The starting design is a 76-residue helical minibinder set against a PadR family transcriptional regulator from Brochothrix thermosphacta.

Target sequence: MESELKISSQMLKGILEGCILIVISRETVYGYEMNKKLQAFGFSPLSEGTIYPLLLKLQNKGLIESEQRLSPDGPKRKYFSLSDTGQVECERFIQQWRILRHSVDQLIEGGGSCDEGTNS

Starting design: GYSRKQIEDNADLLVDFAIDDAKLGKISSKEYEELKNKLLNGDASEVLKVIAKIKDEKIREQYYEAVREILEKLNQ

Co-folded model of the target and the binder:
Amino acid sequence: MESELKISSQMLKGILEGCILIVISRETVYGYEMNKKLQAFGFSPLSEGTIYPLLLKLQNKGLIESEQRLSPDGPKRKYFSLSDTGQVECERFIQQWRILRHSVDQLIEGGGSCDEGTNS
Amino acid sequence: GYSRKQIEDNADLLVDFAIDDAKLGKISSKEYEELKNKLLNGDASEVLKVIAKIKDEKIREQYYEAVREILEKLNQ
């Protein structure tokens, strides 16, 4: 008997791509730290090997770009930012998520409810 | 066709993550650039040694595929 419900990897796949775009849109991010950034918003820890393929896909689509940032005495790090196309896709994902969330919630809650008050 | 910059960015991402997944710990900027530059010159021997240290077979397979794709793009 499973003791914990996990969201399927297939369900997460498109959601994680959009969530990664949102994280990158808010701050430039070192890719190694992406899992920790997502966990701060309530995601369960992702297995190692999940983030790399997602970042590679986004990079290949031209949605994210890398840049090097140096501090005077700190280690050299590669950070990601959104391209112009990436910004558009990020905004599109947010809108699509809001529509999907509303539709699913309506199915769950309103599967037959019709009690909306009328003026009569 | 990928541009040379796209191939370089893919190699950079691959090496960065493979080092982390291989649990190599401290690696100098020179060692990092050597791994990347050898791969970009078609020599994957050192990157493959790093990938081989990753214990999870599924993760290793992802990196082997990524290396193959980079090498294919370099030959185009």
């Amino acid at each position: 008997m499973e003791s914990e419900l996990k969201i399927s990897s297939q369900m997460l796949k498109g959601i994680l791509e959009g969530c990664i775009l949102i994280v990158i849109s808010r701050e430039t991010v070192y890719g190694y730290e992406m899992n920790k950034k997502l966990q701060a918003f309530g995601f369960s820890p992702l297995s190692e090997g999940t983030i790399y393929p997602l970042l590679l896909k986004l990079q290949n689509k031209g949605l994210i770009e890398s840049e090097q940032r140096l501090s005077p005495d700190g280690p050299k790090r590669k950070y990601f930012s959104l391209s112009d196309t990436g910004q558009v896709e990020c905004e599109r994902f947010i809108q699509q998520w809001r529509i999907l969330r509303h539709s699913v919630d309506q199915l769950i809650e309103g599967g037959g409810s019709c009690d909306e008050g009328t003026n009569s | 066709g990928y541009s040379r910059k796209q191939i370089e960015d893919n190699a950079d991402l691959l090496v960065d993550f493979a080092i982390d997944d291989a649990k190599l710990g401290k690696i100098s900027s020179k060692e990092y650039e050597e791994l990347k530059n050898k791969l970009l010159n078609g020599d994957a021997s050192e990157v493959l040694k790093v990938i081989a240290k990753i214990k999870d077979e599924k993760i290793r397979e992802q990196y082997y595929e990524a290396v193959r794709e980079i090498l294919e793009k370099l030959n185009q």

All structures and binding effects described here are predicted by computer, with none measured in a laboratory.

The binder's first helix supplies most of the interface. Its Leu13, Leu14 and Phe17 cover a largely hydrophobic patch around target Tyr52, while Asp9, Asn10 and Asp12 meet a polar edge formed by target Gln59, Asn60 and Lys78. The fourth helix also leans on Tyr52 and reaches target Glu48 and Gly49. Every change is to the binder, and each variant is compared with the baseline, the best design so far.

## Variant 1

Tyr2Gly + Asp9Gly + Phe17Trp alters residues that touch target Asn60, Gln59 and the hydrophobic patch, respectively. The predicted loss is large, with no reliable binding pose. Tryptophan may crowd the patch and glycine may loosen the first helix, but the effects cannot be separated.

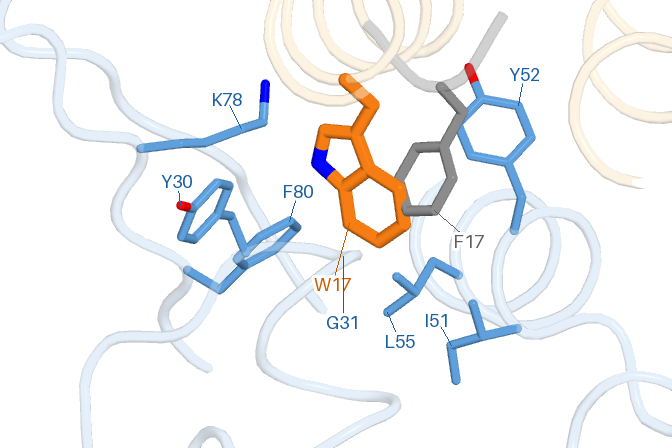
Phe17Trp, with the old side chain gray and the new one orange, among target Tyr30, Ile51, Tyr52 and Leu55 in blue. Only one of the repeated predictions is pictured each time, with dashes for its possible hydrogen bonds; the text counts only contacts that most of the models share.

## Variant 2

In Asp16Arg + Ile59Gln + Ala66Trp, the original aspartate grazes target Tyr30, the isoleucine rests on Glu48 and Gly49, and the alanine meets Tyr52. The variant comes out far behind in the prediction and cannot be placed with confidence. One possibility is that tryptophan lacks room beside Tyr52.

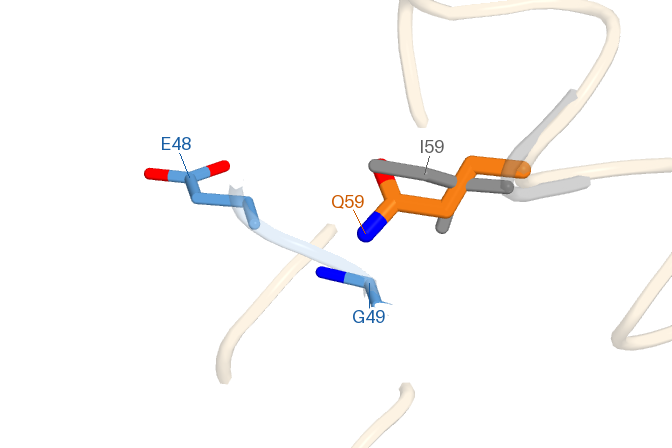
Ile59Gln near target Glu48 and Gly49, overlaid on the baseline pose.

## Variant 3

Asp9Asn + Leu14Trp replaces side chains lying against target Gln59 and Tyr52. By the model, this design is much less likely to bind. No convincing pose emerges, perhaps because the bulky ring disturbs the fit around Tyr52.

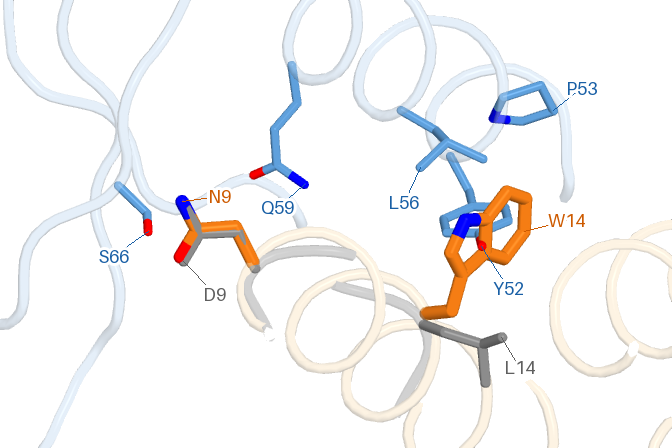
Asp9Asn + Leu14Trp laid onto the baseline pose, with target Tyr52, Leu56 and Gln59.

## Variant 4

Asp16Asn + Asp20Glu + Asp21Ser reworks an acidic stretch of the first helix. Asp16 only brushes target Tyr30, Asp20 sits on target Tyr32, and Asp21 has no steady partner. Predicted affinity is higher, and this becomes the baseline.

Asn16 and Glu20 both hydrogen-bond to target Tyr30, and Ser21 to target Glu48. Glutamate's longer reach and the removal of negative charge near Glu48 plausibly contribute, though no change is isolated.

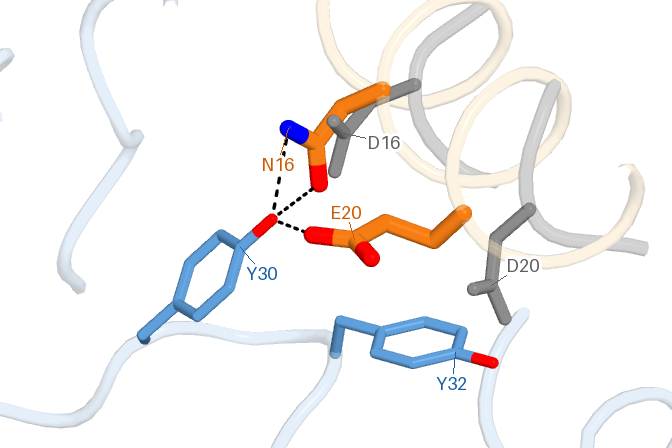
Asp16Asn + Asp20Glu beside target Tyr30 and Tyr32.

## Variant 5

Asp9His + Ile59Gln changes the residues resting on target Gln59 and Glu48. The pair is expected to hurt considerably. His9 makes a backbone hydrogen bond with target Gln59, but the new glutamine only skims the surface, and binder Leu14 loses target Tyr52. Looser packing may be the cause.

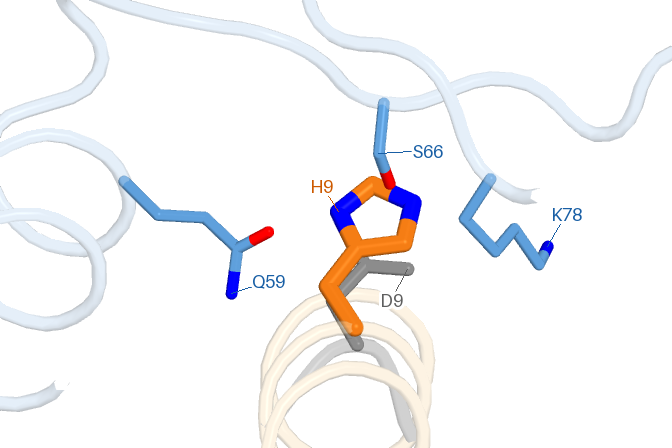
Asp9His with target Gln59, Ser66 and Lys78.

## Variant 6

Ile27Met + Lys36Thr + Tyr63Leu involves faint contacts, Ile27 with target Gly74 and Pro75 and Lys36 with target Gln68, plus Tyr63's packing against target Tyr52. Predicted affinity is far lower, and the pose is uncertain. Losing the ring beside Tyr52 may matter.

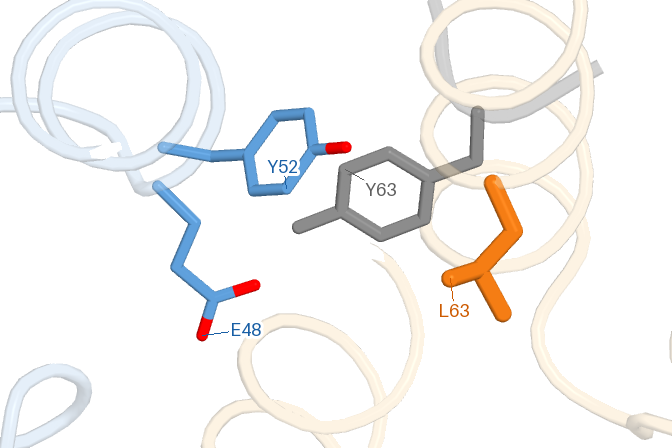
Tyr63Leu superimposed on the baseline pose, near target Glu48 and Tyr52.

## Variant 7

Before Asn10Asp + Ser29Asp + Tyr63Phe, the asparagine lies on target Leu56, the serine grazes the target loop from Gly74 to Lys76, and the tyrosine meets Tyr52. The result is a large predicted loss, without a dependable pose. A charge beside Leu56 or the missing tyrosine hydroxyl could be responsible.

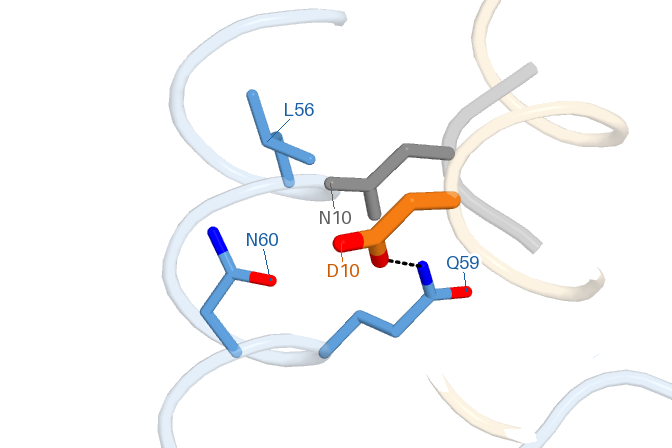
Asn10Asp with target Leu56, Gln59 and Asn60.

## Variant 8

Ser29Asp + Ile59Val + Gln62Thr changes that same serine, the isoleucine on target Glu48, and a glutamine that touches target Pro53 and hydrogen-bonds to the Gly49 backbone. The variant comes out ahead in the prediction, and all three changes are kept.

Asp29 settles against target Lys76, and Val59 retains Glu48. Thr62 gives up the hydrogen bond but fits against target Gly49, Tyr52 and Pro53, suggesting that compact packing suits this spot.

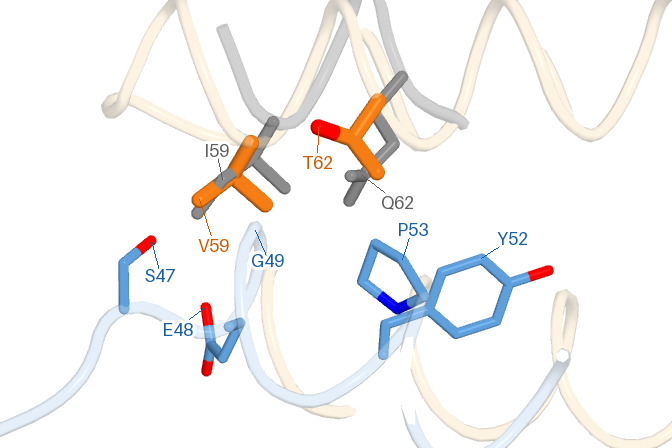
Ile59Val + Gln62Thr with target Glu48, Gly49, Tyr52 and Pro53.

## Variant 9

Val15Leu + Ala66Gly replaces a valine with no steady target contact and the alanine on target Tyr52. This is a predicted gain, and both changes join the baseline. Leu15 still has no steady partner, Gly66 hardly reaches Tyr52, and binder Asp9 gains a salt bridge to target Lys78. Contacts at the changed positions do not explain the result.

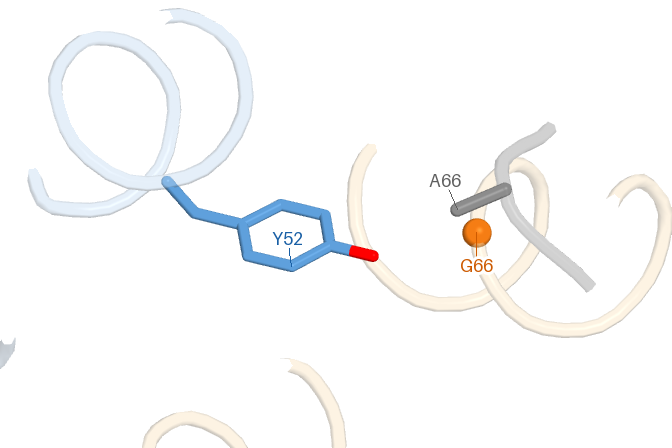
Ala66Gly next to target Tyr52.

## Variant 10

Leu14Trp + Thr62Asn alters two neighbors of target Tyr52, the threonine also touching Gly49 and Pro53. Binding is much less likely, by the model. Trp14 only grazes Tyr52, Asn62 only grazes Gly49, and binder Asn10 and Asn16 lose hydrogen bonds to target Asn60 and Lys76. A poor central fit may unsettle the edges.

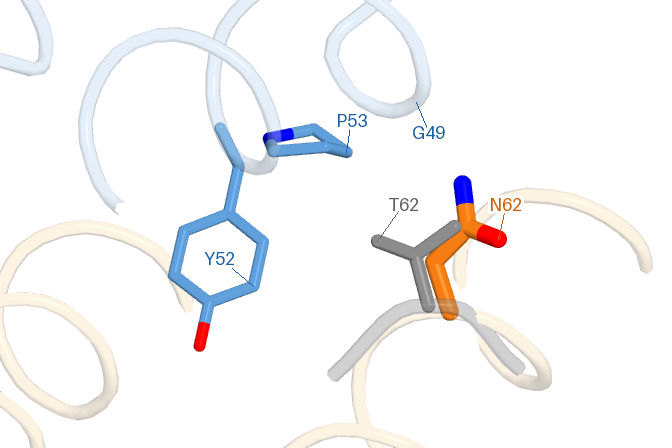
Thr62Asn with target Gly49, Tyr52 and Pro53.

## Variant 11

In Asp9Val + Leu13His + Asp29Gly, the outgoing aspartates bond to target Lys78 and Lys76, and the leucine nestles among target Tyr52, Leu55, Leu56 and Phe80. The predicted loss is large, leaving no trustworthy pose. Polar histidine probably suits that hydrophobic site poorly, and removing the aspartates may add to the cost.

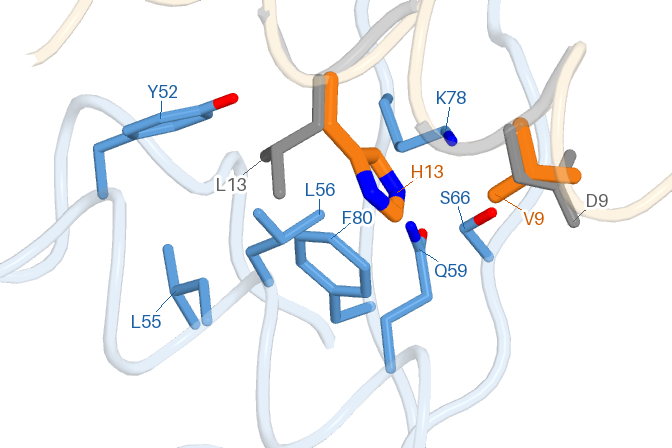
Asp9Val + Leu13His overlaid on the baseline pose, with target Tyr52, Leu55, Leu56, Lys78 and Phe80.

## Variant 12

Asp9Asn + Ser21Asp + Asp29Asn changes the partners of target Lys78, Glu48 and Lys76, respectively. It comes out far behind in the prediction. Asn9 turns to target Gln59, Asp21 bonds to target Tyr32, and Asn29 has no steady contact. Binder Ile27 and Tyr32 also leave target Pro75. The likely problem is negative charge taken away from lysines and placed near a glutamate.

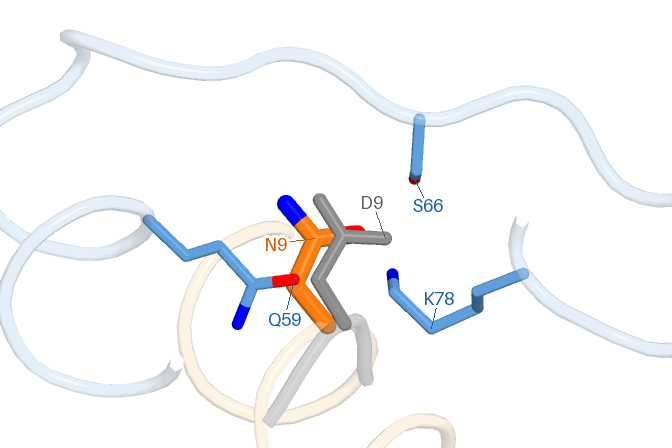
Asp9Asn with target Gln59, Ser66 and Lys78.

## Variant 13

Phe17Leu + Glu69Ile replaces a ring touching target Gly31, Tyr32, Glu48, Ile51, Tyr52 and Leu55, and a glutamate that brushes Leu56. Predicted affinity is lower. Leu17 keeps only Gly31, Tyr32 and Tyr52, and Ile69 has no steady partner. Leucine seems too small to fill the site.

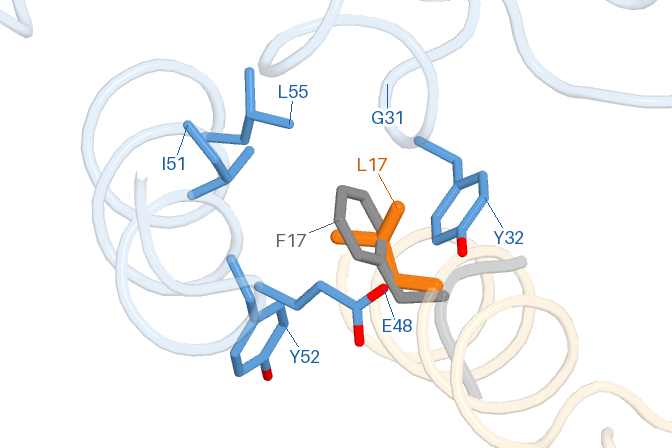
Phe17Leu among target Gly31, Tyr32, Glu48, Ile51, Tyr52 and Leu55.

## Variant 14

Phe17Arg + Glu20Met + Val59Lys changes the same ring, the glutamate bonded to target Tyr30 and Arg77, and a valine now skimming target Ser47 to Gly49. The combination is expected to hurt badly, and its placement is unresolved. Burying arginine and giving up a salt bridge are both plausible causes.

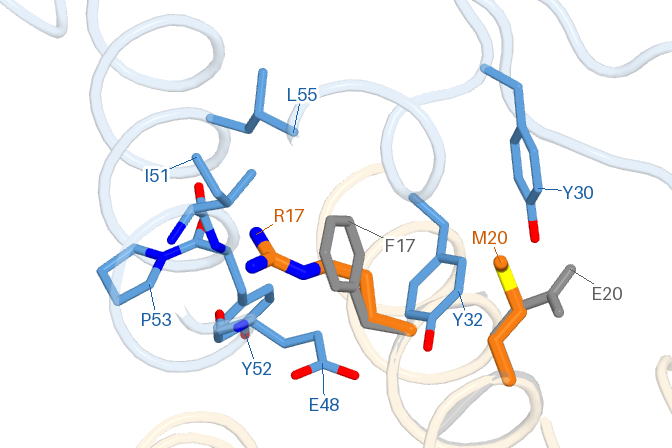
Phe17Arg + Glu20Met laid onto the baseline pose, near target Tyr30, Tyr32 and Tyr52.

## Variant 15

Before Asn16Phe + Ser21Gln + Val50Leu, the asparagine touches target Tyr30 and bonds to the Lys76 and Lys78 backbone, the serine bonds to Glu48, and the valine has no steady target contact. A large predicted loss follows.

Phe16 lies against target Gly31 and Lys76 to Lys78, Gln21 rests on Glu48, and Leu50 stays clear. Binder Asp9 and Asp12 lose their bonds to target Lys78 and Gln68. Added packing, and new bonds to Lys76 elsewhere, apparently cannot replace the original polar network.

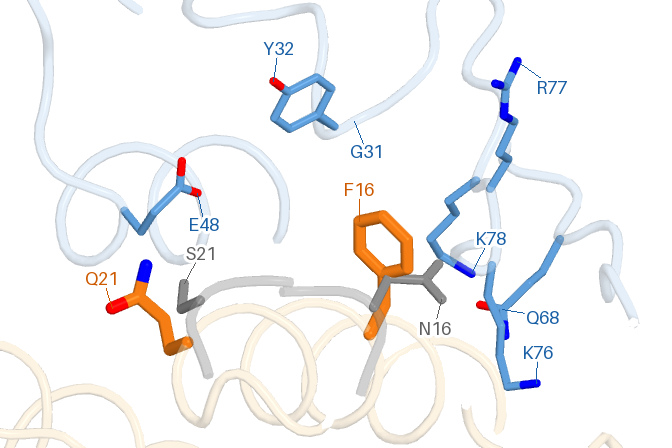
Asn16Phe + Ser21Gln with target Gly31, Glu48, Lys76, Arg77 and Lys78.

## Variant 16

Asp12Gly + Leu14Asp + Val59Ala affects the aspartate on target Gln68 and Lys78, the leucine on Tyr52, and the valine grazing Glu48. The model finds it far less likely to bind and offers no reliable pose. A charge against Tyr52 and a more flexible first helix may both count.

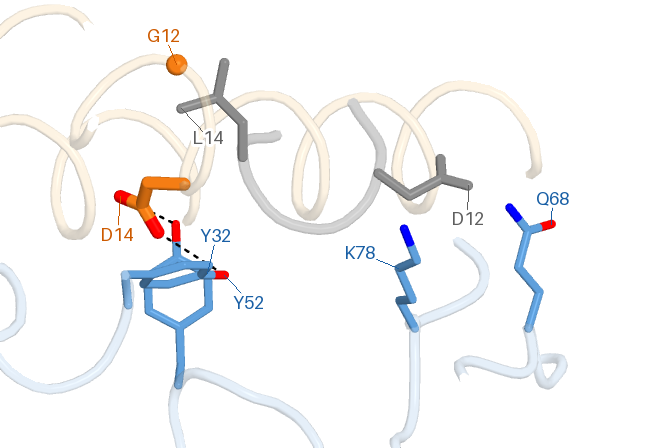
Asp12Gly + Leu14Asp with target Tyr32, Tyr52, Gln68 and Lys78.

## Variant 17

Asp9Pro + Asp12Met + Leu13Met replaces both acids beside target Lys78 and the leucine in the hydrophobic patch. Predicted affinity is much lower, with the pose in doubt. Proline may distort the helix while Lys78 loses its acidic partners, so Met13 cannot be judged alone.

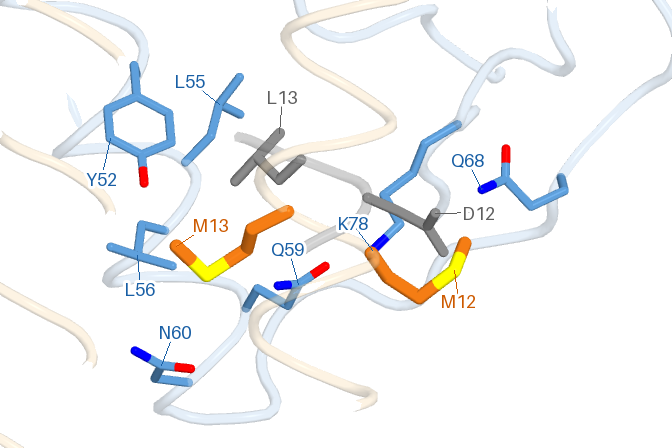
Asp12Met + Leu13Met superimposed on the baseline pose, with target Tyr52, Leu55, Leu56, Gln68 and Lys78.

## The resulting design

The best design is variant 9: GYSRKQIEDNADLLLNFAIESAKLGKISDKEYEELKNKLLNGDASEVLKVIAKIKDEKVRETYYEGVREILEKLNQ

It carries Val15Leu + Asp16Asn + Asp20Glu + Asp21Ser + Ser29Asp + Ile59Val + Gln62Thr + Ala66Gly. It comes out far ahead of the start in the prediction, with a confidently modelled interface.

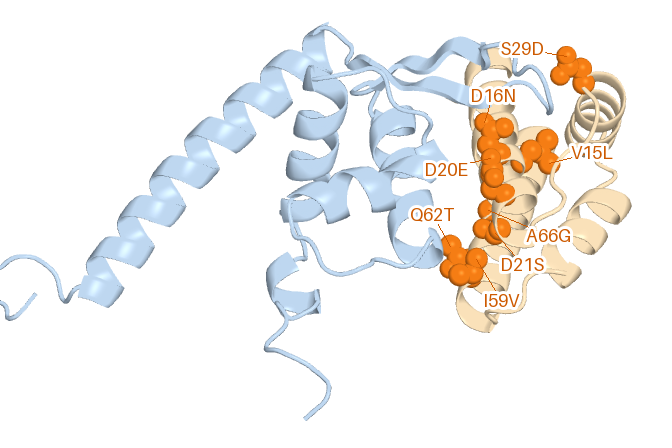
The whole final complex, with the target pale blue, the binder pale orange and side chains that differ from the start as orange spheres.

## What the predictions favor

Because every variant combines changes, preferences at single positions are inferences. At the center, the predictions favor close hydrophobic packing around target Tyr52: leucines at binder positions 13 and 14, phenylalanine at 17, a compact threonine at 62 and tyrosine at 63.

Around this core they favor matched polar groups. Binder Asp9, Asp12, Glu20 and Asp29 face the target's basic stretch from Lys76 to Lys78, and Asn16 bonds to its backbone. Glu20 also reaches target Tyr30, while a small, neutral Ser21 serves target Glu48.

The predictions argue against polar or charged residues at binder positions 13, 14 and 17, tryptophan crowded around target Tyr52, an acid beside target Glu48, and glycine or proline in the first helix. They also disfavor stripping acids from beside the basic stretch or trading its hydrogen bonds for hydrophobic bulk.